# A nanobody against a DUF4406 domain-containing protein

The target is a DUF4406 domain-containing protein from Planctomycetota.

Target sequence: MRKRVYISGPLTSSGNVRENLEAAMGAARALIEAGFAPFCPHLTYHVDPGEDIPHSTWMEIELPWVSVADGVLLLPGESVGADIECEHARQLGIPVFNSVADLVDHFTLKSAAA

Starting nanobody, numbered sequentially along its chain: QVQLVESGGGLVQPGGSLRLSCAASGFTVSTASMNWYRQVPGQGLEWVTSILPSGLTLYADSVKGRFTVSRDNPKSTVSLQMNSLKPEDTGVYYCMALDPRRGLRRHWGQGTQVTVSS

This is the structural model for those sequences.
């Protein structure tokens, strides 16, 4: 079964939503190709483009998904939401990675392959 | 049907170079994640590098800047250029293919020995 990876990073807080969505989607694609099960919360932007749903509600939605992840991939850039998600992961003993390469390295060492 | 055959291993002095090759048959190389692993004495199997279907390359920290993975789709080969070799790079190097769109079946080659020693 694929290891679950929560993608954490800026969406609206760094000024360019399009670039942030593209970066998150690119990371999700790389994780799929590397054999992981990514969760890309950035795609939920399309649920509420008018931003009618408060940030606090989005945090209530997203933190449960962090809690069931095997790892968190932290994308670069400033984000209060990502800071909260990473602290939540750390308190649960869920590792936080800054690159797909580090993630592949970490989970490969736990494989029974070979 | 699926076969991976590694070649290019050997004995080299520290600081030297080697080029490993992985010849693939029985599947389309361009749609698979192609990977290099190494069996390091006493440490088990270690991931070295990947080249993904998208063309993205990923490297373990221990080899970044020294190793370069590449793929030649028409020739159905994947290569690993290893420069600035260290004794720590000694091991049996395996090619592994994974088609992420058709499940997670991993296909392994037989391995090729790389020895870095004075």
């Amino acid at each position: 079964m694929r290891k679950r990876v929560y993608i954490s990073g800026p969406l609206t807080s760094s000024g360019n939503v399009r670039e942030n969505l593209e970066a998150a989607m690119g990371a999700a694609r790389a994780l799929i190709e590397a054999g992981f099960a990514p969760f890309c919360p950035h795609l939920t932007y399309h649920v509420d483009p008018g931003e009618d749903i408060p940030h606090s509600t989005w945090m209530e939605i997203e933190l449960p998904w962090v809690s069931v992840a095997d790892g968190v991939l932290l994308l670069p850039g400033e984000s209060v939401g990502a800071d909260i998600e990473c602290e939540h992961a750390r308190q649960l003993g869920i590792p936080v990675f800054n690159s797909v390469a580090d993630l592949v390295d970490h989970f490969t060492l736990k494989s029974a392959a070979a | 049907q699926v076969q991976l055959v590694e070649s290019g291993g050997g004995l080299v002095q520290p600081g030297g170079s080697l080029r490993l090759s992985c010849a693939a048959s029985g599947f389309t190389v361009s749609t698979a994640s192609m990977n290099w692993y190494r069996q390091v004495p006493g440490q088990g199997l270690e991931w070295v590098t990947s080249i993904l279907p998208s063309g993205l390359t990923l490297y373990a920290d221990s080899v970044k800047g020294r190793f370069t993975v590449s793929r030649d789709n028409p020739k159905s080969t994947v290569s690993l250029q290893m420069n600035s070799l260290k004794p720590e790079d000694t091991g049996v190097y395996y090619c592994m293919a994974l088609d992420p769109r058709r499940g997670l079946r991993r296909h392994w080659g037989q391995g090729t020995q790389v020895t870095v020693s004075s």

All structures here are computed rather than measured, as is every verdict on whether a mutation strengthens, weakens or maintains binding.

## The loops around target Arg2 and Glu33

Step 1 makes the binder mutations Pro53Ile in CDR2, and Pro100Val and Leu104Asn in CDR3. Both prolines rest on target Glu33, while the Pro100 backbone and the Leu104 side chain contact target Arg2. Predicted affinity increases, and this variant becomes the parent sequence. Ile53 and Val100 still meet Glu33, and Asn104 hydrogen-bonds to Arg2 and the backbone of target Gly35. An amide plausibly suits these polar loop groups better than leucine, though the three mutations share the credit.

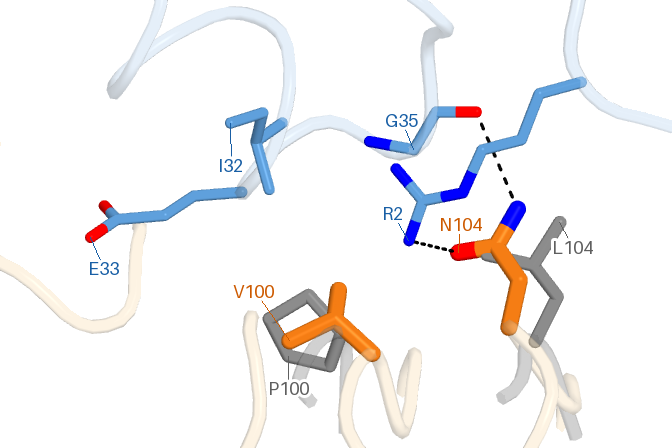
Pro100Val and Leu104Asn near target Arg2, Glu33 and Gly35, with old side chains gray, new ones orange and target residues blue. The close-ups each come from a single predicted structure, whose polar contacts are dashed; only those that persist from model to model count as bonds in the text.

Step 2 combines Leu52Phe, Leu56Ile, Leu98Ile and Asn104Gln. Leu52 lies against Ala30, Glu33 and Ala34 of a target helix, Leu56 grazes Ala30, Leu98 touches Ala34, and Asn104 bonds to Arg2 and Gly35. The result is a large predicted loss, with no reliable binding arrangement. Phenylalanine may fit the helix poorly, or the longer glutamine may misplace its amide.

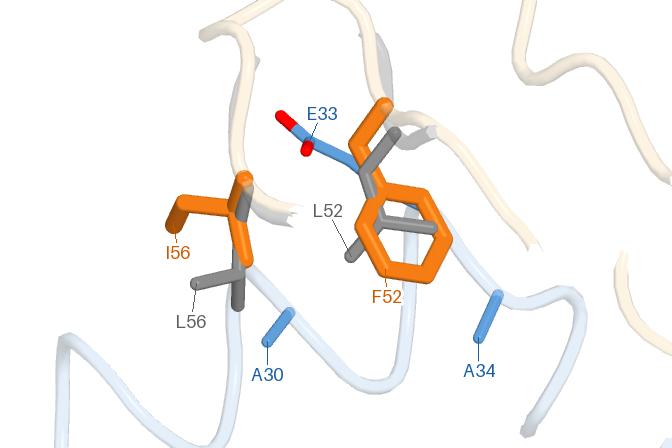
Leu52Phe and Leu56Ile on the parent's pose, with target Ala30, Glu33 and Ala34.

Step 3 tries Val100Pro, Asn104Leu and Arg105Glu. The first two sites contact target Glu33, Arg2 and Gly35, whereas Arg105 has no steady partner. Predicted affinity is much lower, and the model cannot place the binder with confidence. Losing the amide may contribute, but the starting design docks with both Pro100 and Leu104, so contacts explain this only partly.

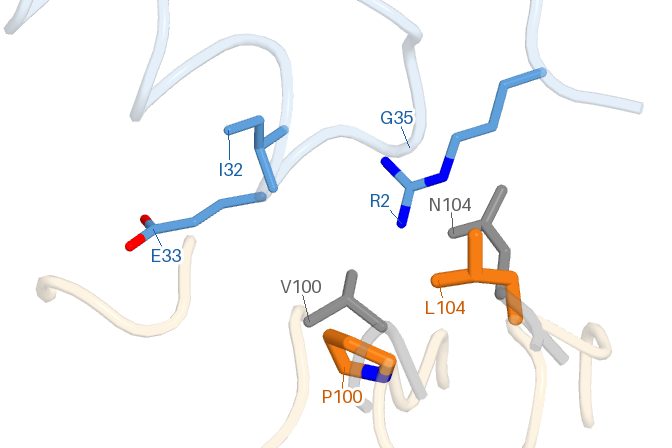
Asn104Leu and Val100Pro on the parent's pose, with target Arg2, Glu33 and Gly35.

In step 4 the mutations are Ser54Gly, Leu58Ile, Val100Leu and Asn104Gly. Binder Ser54 hydrogen-bonds to target Glu33 through both side chain and backbone, and Leu58 covers Val100 and Ala101 on another target helix. The binder's Val100 touches Glu33, and its Asn104 holds Arg2 and Gly35. Predicted affinity decreases sharply, leaving no dependable complex. The glycines remove two hydrogen-bonding side chains at once, a likely cost.

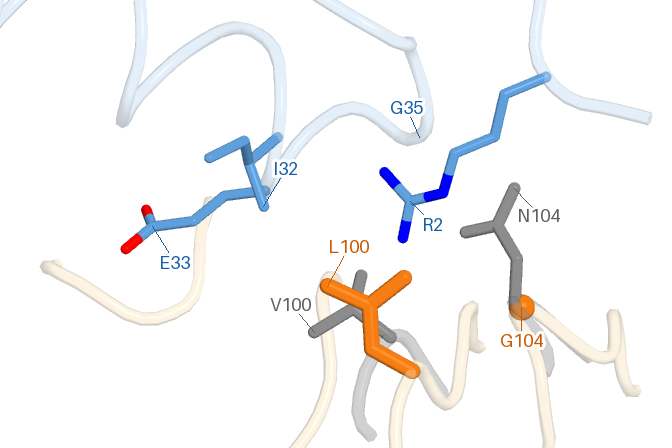
Val100Leu and Asn104Gly on the parent's pose, with target Arg2, Glu33 and Gly35.

Step 5 introduces Ile53Leu, Leu98Ile and Asn104Gly, at sites facing target Glu33, Ala34 and the Arg2–Gly35 pair, respectively. A large predicted loss follows, and the docking is uncertain. The two isomer swaps preserve hydrophobicity, which makes the missing amide the simplest suspect, although altered branching could also matter.

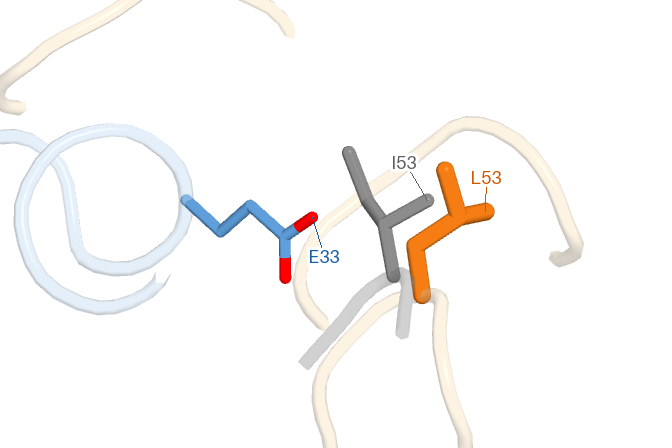
Ile53Leu on the parent's pose, beside target Glu33.

## CDR2 and the target helices

Step 6 brings in Leu52Asp, Ser54Arg and Arg106Lys. Leu52 covers target Ala30, Glu33 and Ala34, Ser54 bonds to Glu33, and Arg106 makes no lasting contact. Predicted affinity falls steeply, with no credible pose. Aspartate would put a charge against two alanines and near a glutamate, while arginine may be too long to replace serine's close hydrogen bond.

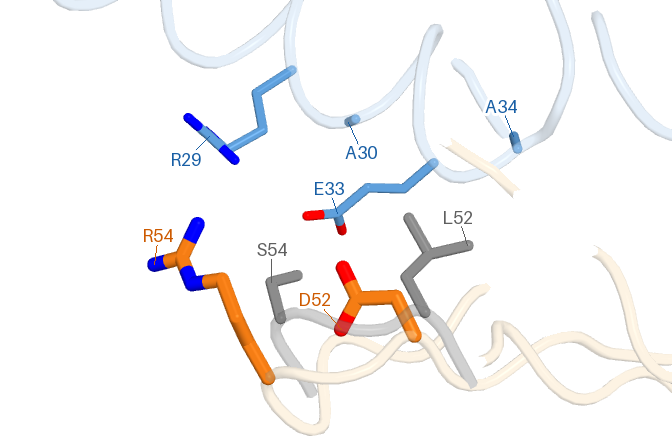
Leu52Asp and Ser54Arg on the parent's pose, with target Arg29, Ala30, Glu33 and Ala34.

Step 7 tests Ile53Leu, Ser54Glu, Leu58Met and Leu98Met. The first two sites meet target Glu33, Leu58 meets target Val100 and Ala101, and Leu98 meets Ala34. The predicted loss is large, and no convincing complex forms. Glu54 would replace a hydrogen-bond donor with a charge likely to repel Glu33.

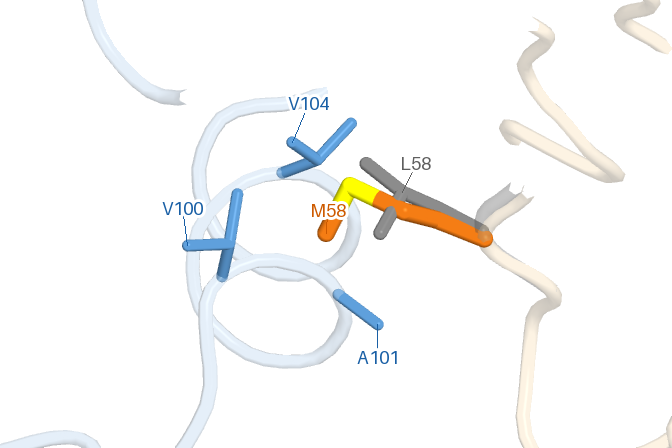
Leu58Met on the parent's pose, with target Val100, Ala101 and Val104.

Step 8 applies Leu52Val, Ile53Arg and Leu58Phe. Leu52 and Ile53 pack against the target helix bearing Glu33, and Leu58 against the one bearing Ala101. Predicted affinity is far lower, and the binder's placement is unresolved. Valine may reach too little of the first helix, and phenylalanine may crowd the second.

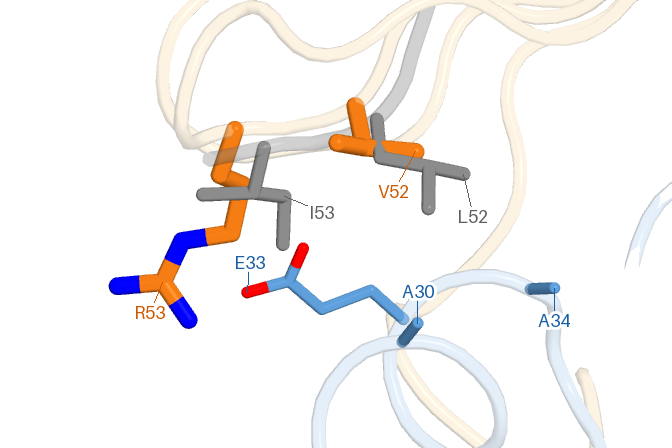
Leu52Val and Ile53Arg on the parent's pose, with target Ala30, Glu33 and Ala34.

## CDR1, CDR3 and the edge of the interface

Step 9 makes Ala32Arg, Ile53Pro, Arg102Asp and Asn104Leu. Binder Ala32 and Arg102 have no steady partners, Ile53 touches target Glu33, and Asn104 bonds to Arg2 and Gly35. Predicted affinity decreases. Arg32 and Asp102 find no partners either, and Pro53 still touches Glu33. Leu104 packs against Arg2 and Gly35 without hydrogen bonds, and binder Ser33 loses its bond to the Glu33 backbone. These missing polar contacts probably contribute to the loss.

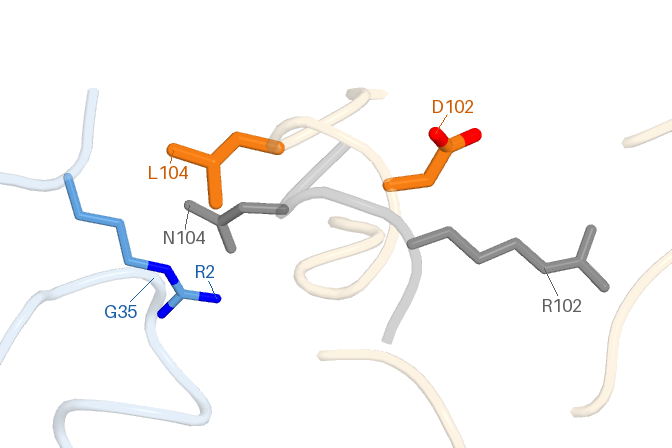
Asn104Leu and Arg102Asp, with target Arg2 and Gly35.

Step 10 combines Ala32Arg, Ser33Thr and Arg101Tyr. Of the old residues, only Ser33 holds the target, through the Glu33 backbone. The outcome is a predicted gain, and all three mutations enter the parent sequence. Thr33 keeps the hydrogen bond, Tyr101 brushes target Ile32, and Arg32 remains free. Threonine may hold its hydroxyl more rigidly, but the contacts do not clearly explain the gain.

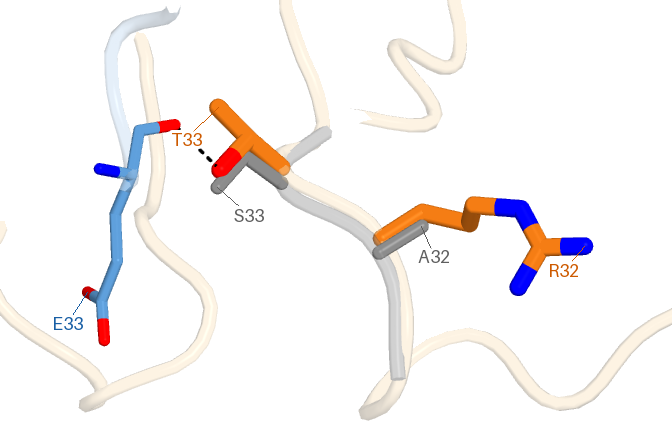
Ser33Thr and Ala32Arg, with target Glu33.

Step 11 tries Thr33Ala, Ile53Pro and Asn104Gly, altering two contacts with target Glu33 and the bonds to Arg2 and Gly35. Predicted affinity drops greatly. The binder adopts a different pose, with Ala33 on target Met59, Pro53 on target Ser56, and Gly104 without a steady partner. Removing both the hydroxyl and the amide plausibly leaves too little to fix the original orientation.

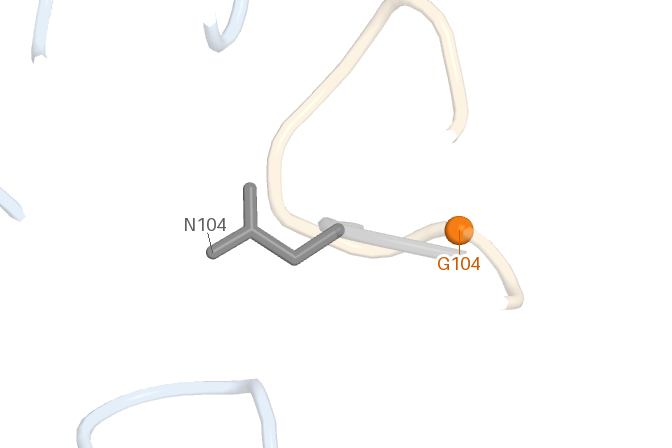
Asn104Gly, with the old binder laid onto the new pose and no target residue near enough to draw.

Step 12 introduces Tyr59Phe, Arg102Asp, Gly103Asp and Arg105Glu. Tyr59 only skims target Ala101, and the three CDR3 residues lack stable contacts. Predicted affinity is higher, so this becomes the parent sequence. Phe59 still skims Ala101, and the acidic residues find no steady partners. Direct contacts at these sites do not explain the gain, though a much more negative CDR3 might shift the loop or favor its approach to the target's arginines.

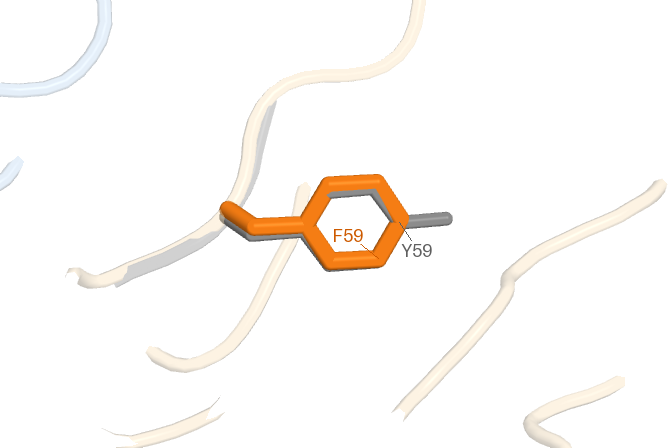
Tyr59Phe, with no target residue near enough to draw.

## The Glu33 helix and its neighbors

Step 13 makes Thr33Ser, Leu52Lys and Arg106Met. Thr33 bonds to the target's Glu33 backbone, Leu52 covers Ala30, Glu33 and Ala34, and Arg106 now rests on target Leu109. There is a large predicted loss, with no trustworthy pose. Serine makes the same bond in earlier designs, so suspicion falls more on burying a lysine against the alanines, or on changing Arg106.

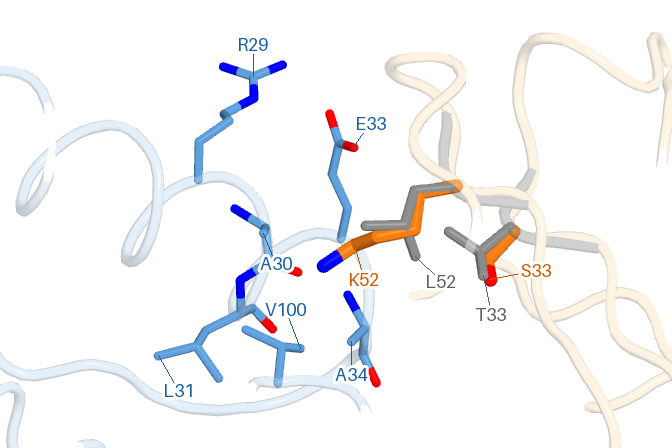
Leu52Lys and Thr33Ser on the parent's pose, with target Ala30, Glu33 and Ala34.

Step 14 combines Ser54Lys, Leu56Ile and Val100Trp. Ser54 bonds to target Glu33, and Leu56 grazes Ala30. The binder's Val100 packs on Glu33 while its backbone bonds to Arg2. Predicted affinity is much lower, and the docking is unreliable. Tryptophan may be too bulky here, and lysine, despite its complementary charge, may not reproduce serine's geometry.

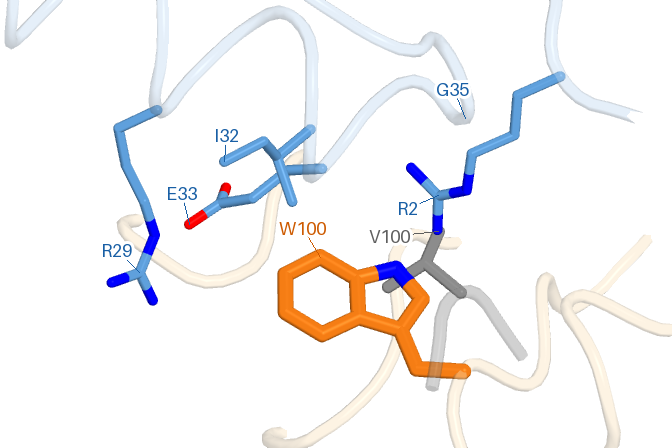
Val100Trp, with target Arg2, Arg29, Ile32, Glu33 and Gly35.

Step 15 tests Thr33Asn, Leu98His and Asn104Lys. Thr33 bonds to the target's Glu33 backbone, Leu98 lightly touches Glu33 through Gly35, and Asn104 bonds to Arg2 and Gly35. Predicted affinity decreases markedly, without a well-defined complex. Lysine cannot accept a hydrogen bond from Arg2 through its side chain and would probably be repelled.

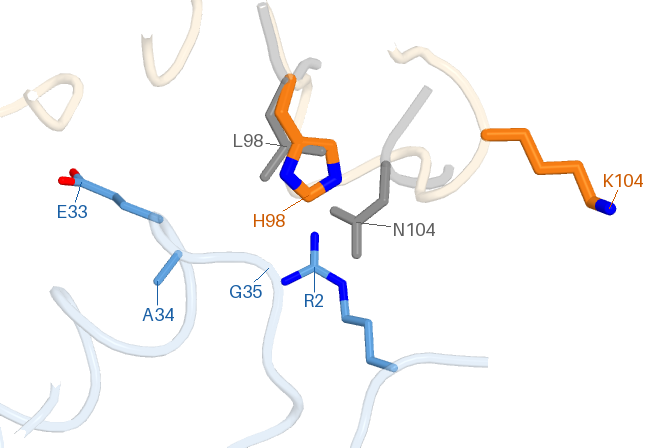
Asn104Lys and Leu98His on the parent's pose, with target Arg2, Glu33, Ala34 and Gly35.

Step 16 applies Leu52Ile, Ser54Ala and Tyr101Glu. Leu52 packs on the target helix, Ser54 bonds to its Glu33, and Tyr101 now hydrogen-bonds to its Arg29. The predicted loss is large, and no pose is convincing. Glutamate could in principle pair with Arg29, but that may not offset the missing serine hydroxyl and the changed branching at position 52.

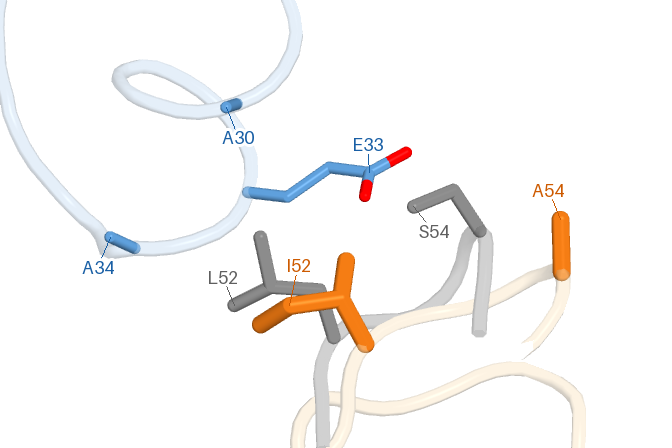
Leu52Ile and Ser54Ala on the parent's pose, with target Ala30, Glu33 and Ala34.

Step 17 makes Thr33Ala, Leu56Val and Phe59Tyr. Thr33 bonds to the target's Glu33 backbone, while the other two only brush target Ala30 and Ala101. Predicted affinity falls sharply, and the binder has no secure placement. Since Tyr59 is tolerated earlier and Leu56 is peripheral, the lost hydroxyl at position 33 is the likeliest cause.

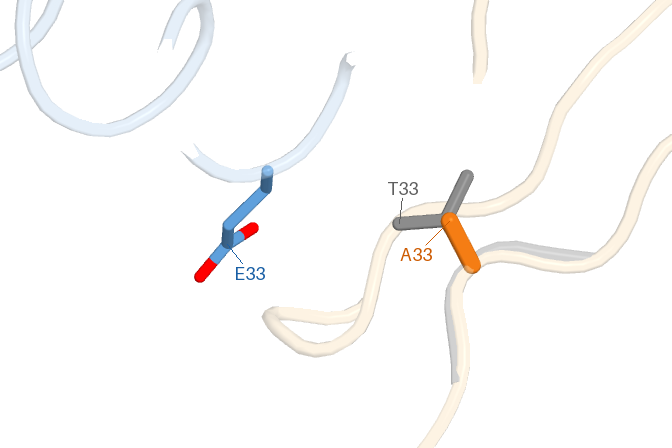
Thr33Ala on the parent's pose, beside target Glu33.

Step 18 combines Leu52Tyr, Ser54Arg, Leu58Phe and Tyr101Asn. The leucines pack on the two target helices, while Ser54 and Tyr101 bond to target Glu33 and Arg29. Predicted affinity is far lower, with no reliable complex. Three larger side chains may overcrowd the CDR2 contact, and asparagine may fall short of Arg29.

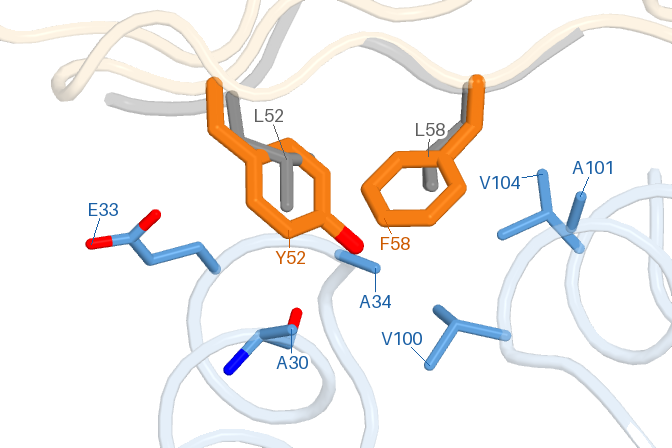
Leu52Tyr and Leu58Phe on the parent's pose, with target Ala30, Glu33, Ala34, Val100 and Ala101.

## What the target asks of a binder

The best design comes from step 12 and carries the mutations of steps 1, 10 and 12. Its interface is confidently modelled, and its predicted affinity is far higher than that of the starting nanobody.

Final sequence: QVQLVESGGGLVQPGGSLRLSCAASGFTVSTRTMNWYRQVPGQGLEWVTSILISGLTLFADSVKGRFTVSRDNPKSTVSLQMNSLKPEDTGVYYCMALDVYDDNERHWGQGTQVTVSS

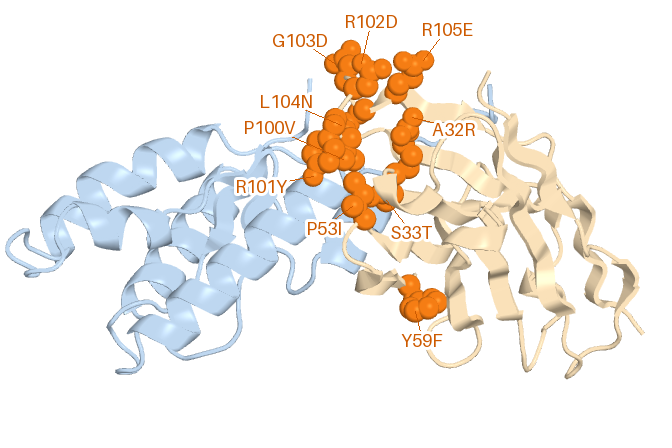
The final complex, with the target pale blue, the binder pale orange and side chains that differ from the start as orange spheres.

Because mutations always come in groups, individual preferences remain inferences. The predictions favor a binder that surrounds target Glu33, with small hydroxyl side chains at positions 33 and 54 for hydrogen bonds, and Ile53 and Val100 for packing. They favor Asn104 to bridge target Arg2 and Gly35, and Tyr101 to reach Arg29.

Leucine is favored at position 52, against target Ala30 and Ala34, and at position 58, against target Val100 and Ala101. Framework Trp47 and Tyr37, never varied, add packing around target Val104 and a hydrogen bond to Thr108, while binder Arg106 rests on Leu109. Acidic residues are accommodated at binder positions 102, 103 and 105, which make no steady contact.

The predictions argue against removing the hydroxyls at 33 and 54 or the amide at 104, placing charges at 52 or 54, and crowding the helices with aromatic rings at 52 or 58.